# Side chains at a minibinder interface with mannose-6-phosphate isomerase

The target is a bacterial mannose-6-phosphate isomerase.

Target sequence: MTHPINIDEKFSKFSEHWRPKIVAQLNGQDFKLAKIKGEYPFHAHQGEDEMFFCWKGEFILDFEAGESVPVKAGECIVVPKGIRHRPRADEECHIFLIEPQGVKNNGDAVVDAVYDAPMGEWV

Starting binder sequence: GKIKNKSIDEQVGLSDAELFEYVYRVIEQQARALGYTDAEIDNMADTAAQVILMVIRGEREKRRAAQ

All structures and outcomes here are computed predictions; none comes from an experiment.

## Around the target's Trp55 and Gly74

With the starting binder as the template, what does V55Y do in helix 3?

Prediction: Computed affinity decreases sharply. The binder's Val55 nestles among the target's Ile7, Phe31, Trp55 and Phe96, whereas the tyrosine variant cannot be placed reliably. This hydrophobic pocket probably has too little room for a large ring with a polar tip.

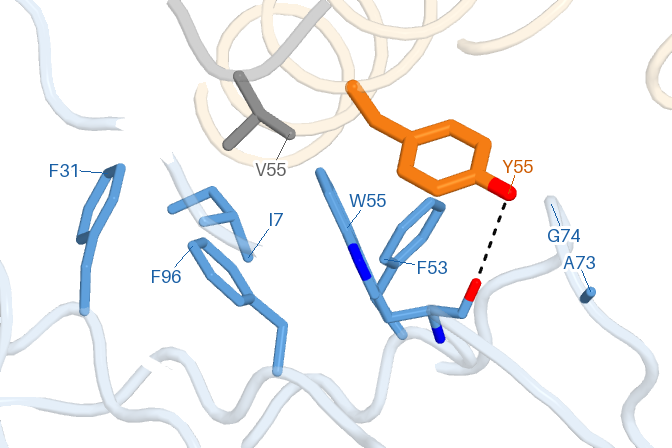
V55Y near the target's Ile7, Phe31, Trp55 and Phe96, with the old side chain gray, the new one orange and target residues blue. The close-ups each come from a single predicted structure, whose polar contacts are dashed; the discussion ignores those that don't recur across predictions.

How does the binder respond to K6Q, in the loop before helix 1?

Prediction: The substitution is expected to destabilize the complex. The binder's Lys6 only grazes the target's Ala73 and Gly74, yet with glutamine the binding arrangement becomes uncertain. A positive charge is lost, but the contacts do not explain the result.

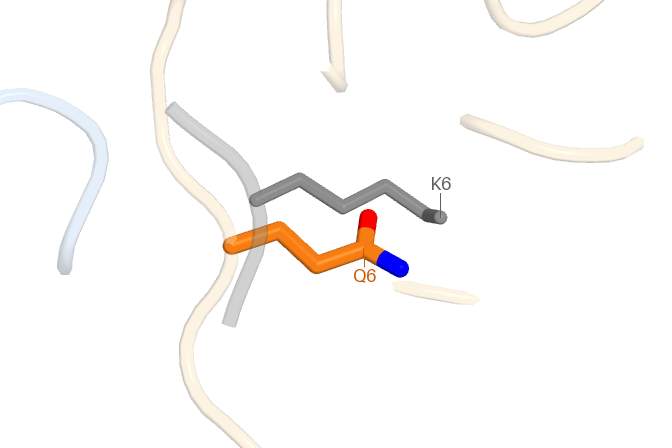
K6Q, with no target residue near enough to be drawn.

What follows from I8S in helix 1?

Prediction: Modelled affinity decreases greatly. The binder's Ile8 rests against the target's Phe53, Trp55, Ala73 and Gly74, and no dependable structure of the complex emerges with serine. A small polar group presumably cannot cover this largely nonpolar patch.

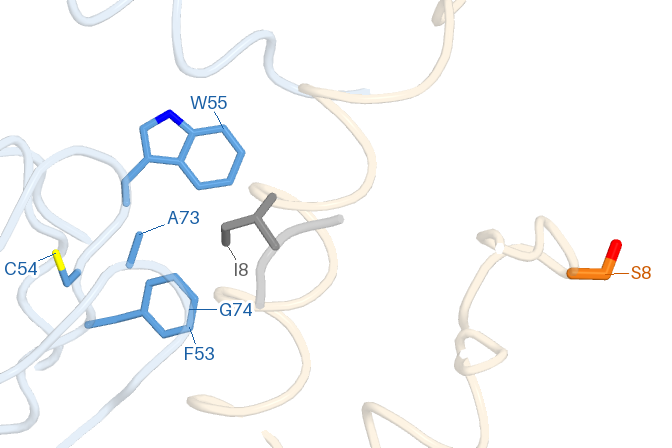
I8S, laid onto the template's pose, beside the target's Phe53, Trp55, Ala73 and Gly74.

## The target's stretch from Ala73 to Pro80

Suppose a trial pairs a loop substitution with one in helix 2. How does N5Q/L34F fare?

Prediction: Computed affinity increases greatly, and this variant becomes the template. The binder's Asn5 touches and hydrogen-bonds to the target's Glu75. Gln5, one methylene longer, still touches Glu75 but bonds instead to the backbone of the target's Cys76. At binder position 34, phenylalanine meets the target's Pro80, as leucine does. Elsewhere, the binder's Gln30 gains packing against the target's Val78, while its Ala48 leaves the target's Met51. This trial alone cannot divide the credit.

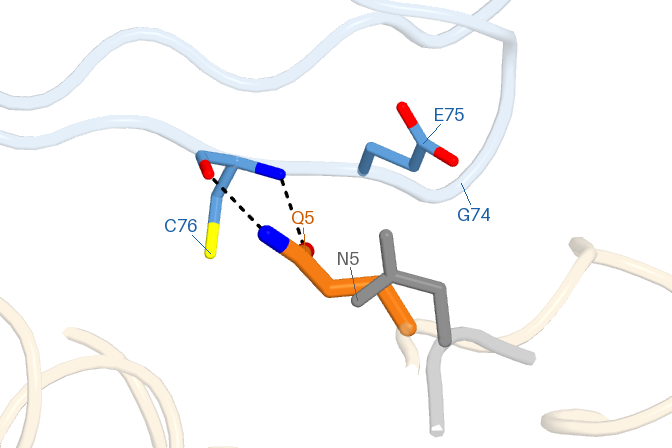
N5Q beside the target's Gly74, Glu75 and Cys76.

What about I8L/T37S, which puts an isomer in helix 1 and removes a methyl group from a loop?

Prediction: The pair destabilizes the modelled complex. The binder's Leu8 keeps contact with the target's Trp55 but loses Phe53, Ala73 and Gly74. Neither threonine nor serine at binder position 37 touches the target consistently. The altered branching at position 8 is therefore the likelier cause, though it is not tested alone.

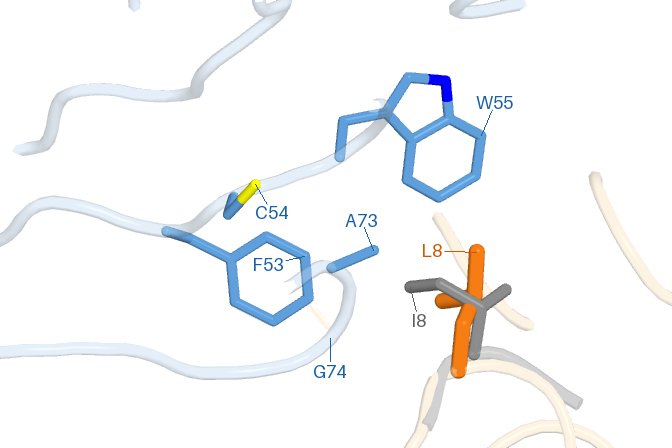
I8L near the target's Phe53, Trp55, Ala73 and Gly74.

## The target's loops at Asn27 and Pro80

What happens when D46T replaces an acidic residue in helix 3?

Prediction: Expected affinity increases, and Thr46 joins the template. Both the old and new side chains merely brush the target's Asn27, but the binder's Gln50, one helical turn away, gains a hydrogen bond to that residue. The benefit may be indirect, coming through this neighbor or through removal of a charge at the rim.

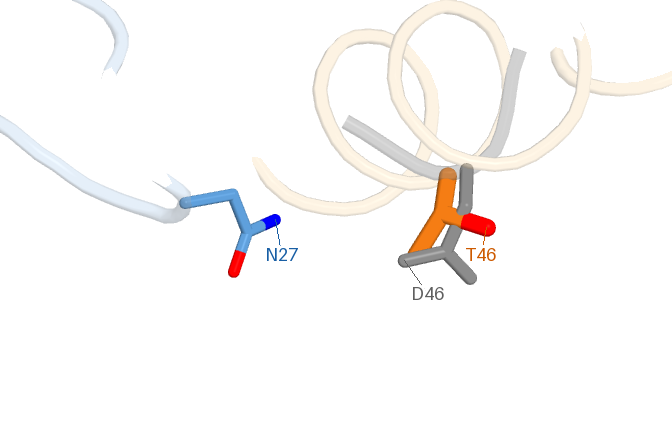
D46T next to the target's Asn27.

And if F34L returns leucine to helix 2?

Prediction: The reversal is expected to stabilize the complex, and it is carried forward. The binder's Phe34 lies against the target's Pro80, while Leu34 reaches Val78 as well. The binder's Ala48 gains contact with the target's Met51 and Phe53, although its Ile8 and Ile27 lose the target's Phe53 and Cys76, respectively. Leucine seems to fit this surface better than a flat ring, which suggests that N5Q drives the gain from N5Q/L34F.

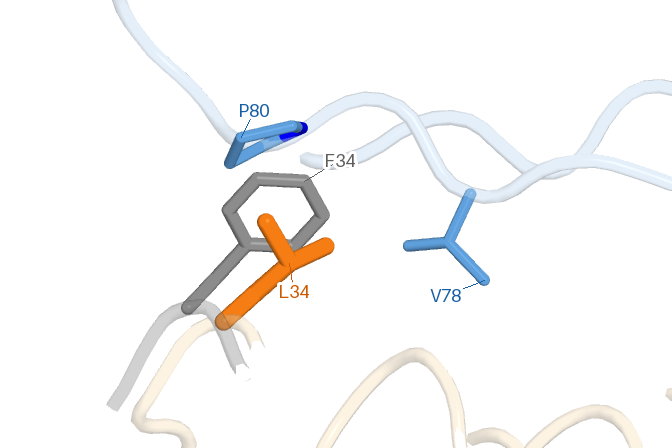
F34L against the target's Val78 and Pro80.

## The target's sheet and its borders

The template now carries N5Q/D46T. What does A48Y do in helix 3?

Prediction: There is a large decrease in modelled affinity. The binder's Ala48 sits against the target's Met51 and Phe53; tyrosine keeps Met51 but trades Phe53 for Ile98. The binder also loses packing from Gln30 and Met44 to the target's Val78 and Met51, and the hydrogen bond from Asn43 to the target's Gln29. These scattered losses suggest that added bulk disturbs how the helix lies on the sheet.

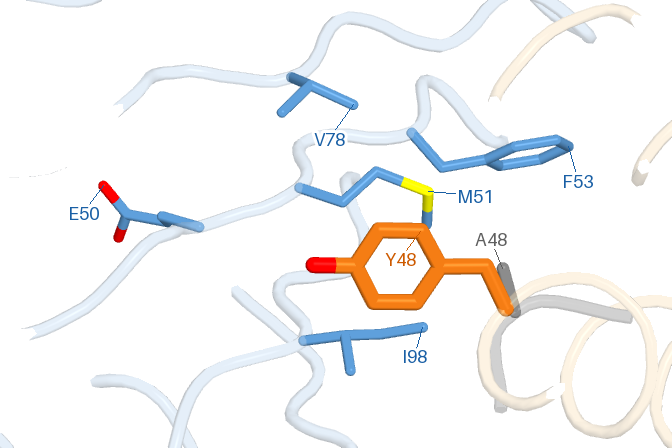
A48Y among the target's Met51, Phe53, Val78 and Ile98.

L53K/E59V adds a positive charge to helix 3 and removes a negative one. Which way does this trial go?

Prediction: Computed affinity decreases. The binder's Val59 stays on the target's Trp55 and avoids the like-charge pairing of Glu59 with the target's Asp8. At binder position 53, leucine skims the target's Thr2, while lysine finds no lasting partner. Farther away, the binder's Met44 and Ala48 lose the target's Met51. Any relief from repulsion appears to be outweighed, but neither substitution can be singled out.

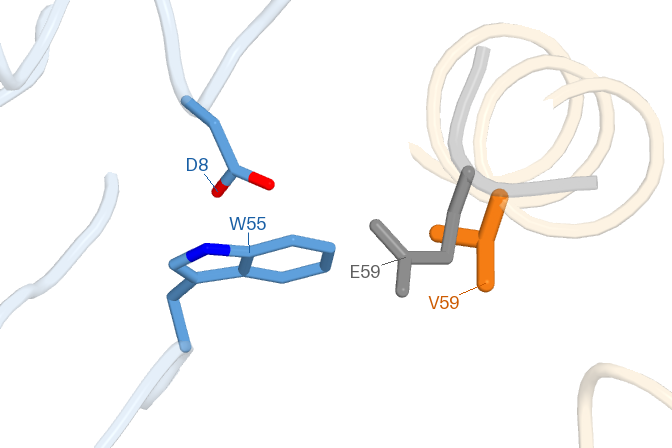
E59V near the target's Asp8 and Trp55.

What is the effect of Q11F in helix 1?

Prediction: It strongly destabilizes the modelled complex. The binder's Gln11 hydrogen-bonds to the backbone of the target's Gly74, and the variant has no well-defined position on the target. A phenyl ring cannot replace the amide in that bond, which plausibly accounts for the loss.

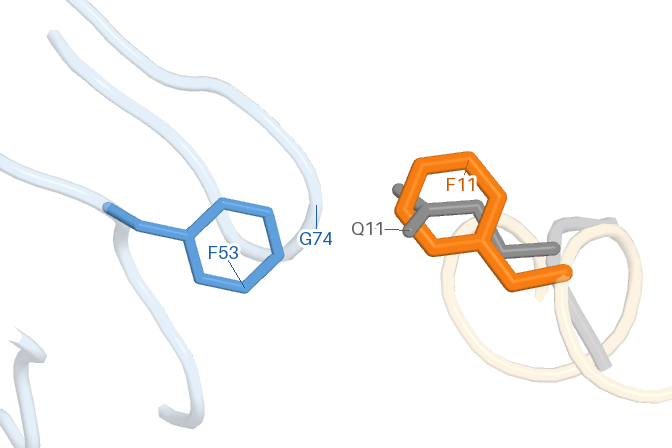
Q11F beside the target's Phe53 and Gly74.

## Around the target's Leu26 and Gln29

How does N43Y, early in helix 3, compare with the template?

Prediction: Expected affinity is essentially unchanged, and the template keeps Asn43. That asparagine hydrogen-bonds to the target's Gln29. Tyrosine bonds instead to the backbone of the target's Asn27 and leans on Asn27 and Gln29. The binder's Met54 gains the target's Pro4 and Ala24, while its Thr47 and Gln50 lose the target's Leu26. Gains and losses seem to cancel.

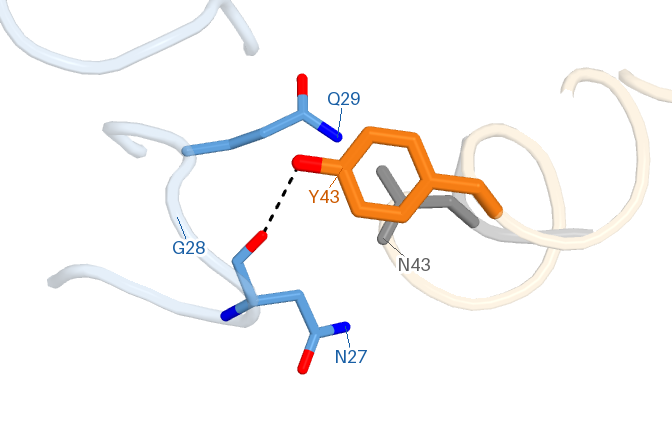
N43Y alongside the target's Asn27, Gly28 and Gln29.

Two turns along the helix, what comes of V51W?

Prediction: Modelled affinity decreases steeply. The binder's Val51 contacts the target's Leu26, Phe31 and Ile98, and tryptophan adds Ala24 and Gln25. However, the binder's Met44, Thr47 and Ala48 lose the target's Met51, Leu26 and Phe53, respectively. The large indole probably makes its own contacts at the expense of the rest of the helix.

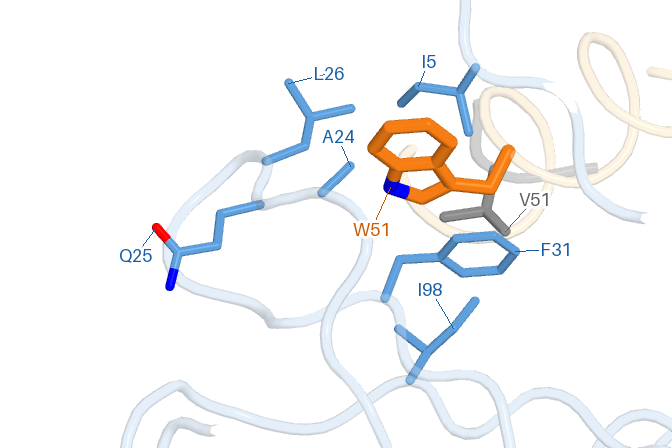
V51W among the target's Ala24, Gln25, Leu26, Phe31 and Ile98.

What if both binder positions change together, as A48V/V51I?

Prediction: The combination is expected to destabilize the complex. The binder's Val48 keeps the target's Met51 and exchanges Phe53 for Ile98, as Tyr48 does. Its Ile51 retains the target's Phe31 and Ile98 but loses Leu26. The hydrogen bond from the binder's Asn43 to the target's Gln29 also disappears. Even modest extra volume seems to unsettle this face, though each substitution's share is unknown.

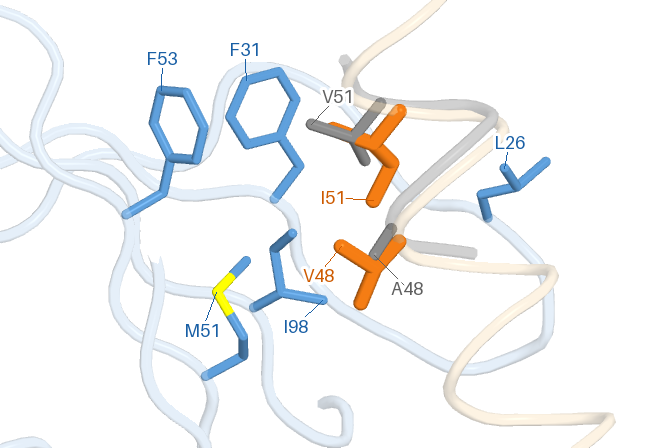
A48V/V51I facing the target's Leu26, Phe31, Met51, Phe53 and Ile98.

Where does T47E, also in helix 3, lead?

Prediction: Computed affinity decreases by a wide margin. The binder's Thr47 fits against the target's Leu26 and Gln29 and hydrogen-bonds to Asn27. With glutamate, the docking is too uncertain to interpret. A longer, charged side chain likely suits this close approach poorly.

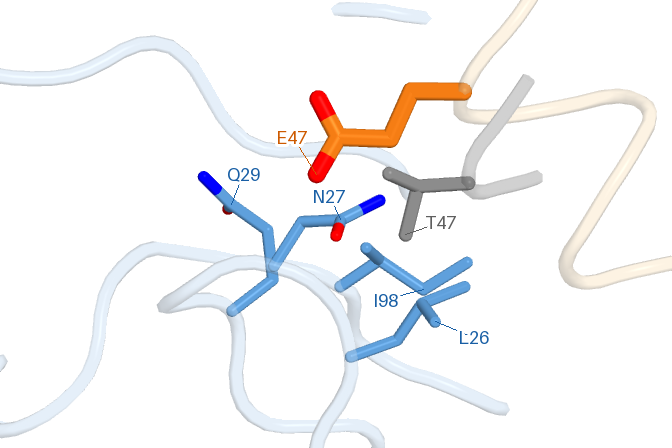
T47E near the target's Leu26, Asn27, Gln29 and Ile98.

## The target's Trp55 patch and Asn27 loop

How does I8F/T37S behave, with an aromatic ring in helix 1?

Prediction: The modelled complex is greatly destabilized. The template's Ile8 touches the target's Trp55, Ala73 and Gly74, and its Thr37 has no regular partner. The variant yields no trustworthy placement. T37S is never tested alone, but the serine, leucine and phenylalanine variants together suggest that position 8 depends on isoleucine's shape as well as its hydrophobicity.

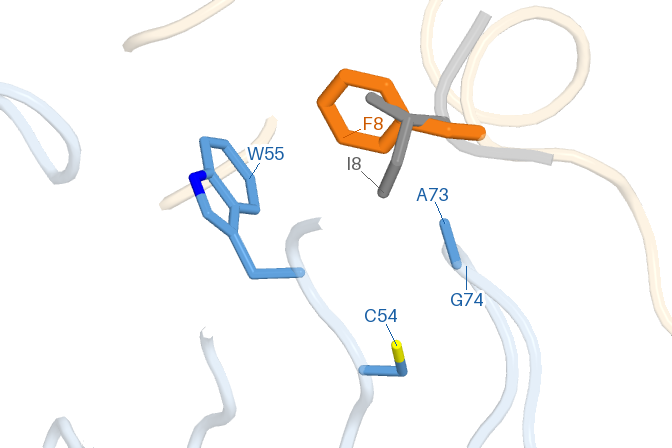
I8F beside the target's Cys54, Trp55, Ala73 and Gly74.

And what of T47Y, which exchanges one hydroxyl-bearing side chain for another?

Prediction: Expected affinity decreases sharply. The binder no longer settles into a reliable arrangement, so nothing can be seen to replace Thr47's contacts with the target's Leu26, Asn27 and Gln29. Since neutral tyrosine and charged glutamate both fare poorly, size and hydroxyl placement probably matter more than charge alone.

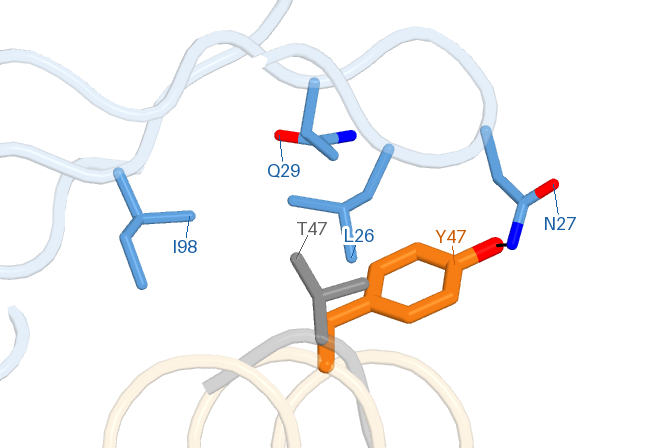
T47Y near the target's Leu26, Asn27, Gln29 and Ile98.

## The whole interface

The best design carries N5Q/D46T, and its predicted affinity is far higher than that of the starting binder.

Final binder sequence: GKIKQKSIDEQVGLSDAELFEYVYRVIEQQARALGYTDAEIDNMATTAAQVILMVIRGEREKRRAAQ

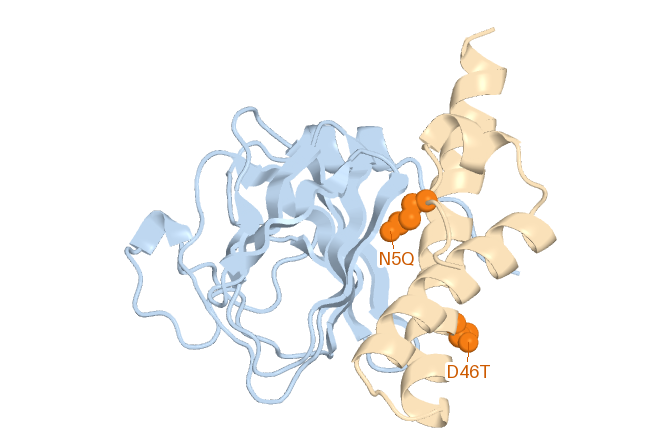
The final complex, with the target pale blue, the binder pale orange and the side chains changed by N5Q/D46T as orange spheres.

What, then, does this target want? The predictions favor compact nonpolar side chains along helix 3. The binder's Ala48 meets the target's Met51 and Phe53, its Val51 meets Leu26, Phe31 and Ile98, and its Val55 meets Ile7, Phe31, Trp55 and Phe96. The binder's Ile27, Met44, Ile52 and Met54 extend this surface, though no trial varies them. On the flanks, the binder does best with Ile8 at the target's Trp55 and Leu34 at the target's Val78 and Pro80.

Around this core, the predictions favor polar groups with suitable reach: the binder's Gln5 and Gln11 for the target's backbone at Cys76 and Gly74, and its Thr47 for the target's Asn27. They also prefer threonine to aspartate at binder position 46 and lysine to glutamine at position 6, while position 43 accepts asparagine or tyrosine.

They disfavor aromatic bulk at binder positions 11, 47, 48, 51 and 55, and probably 8, along with serine at 8 and glutamate at 47. On this surface, a side chain appears to help most when it makes its own contacts and lets its neighbors keep theirs.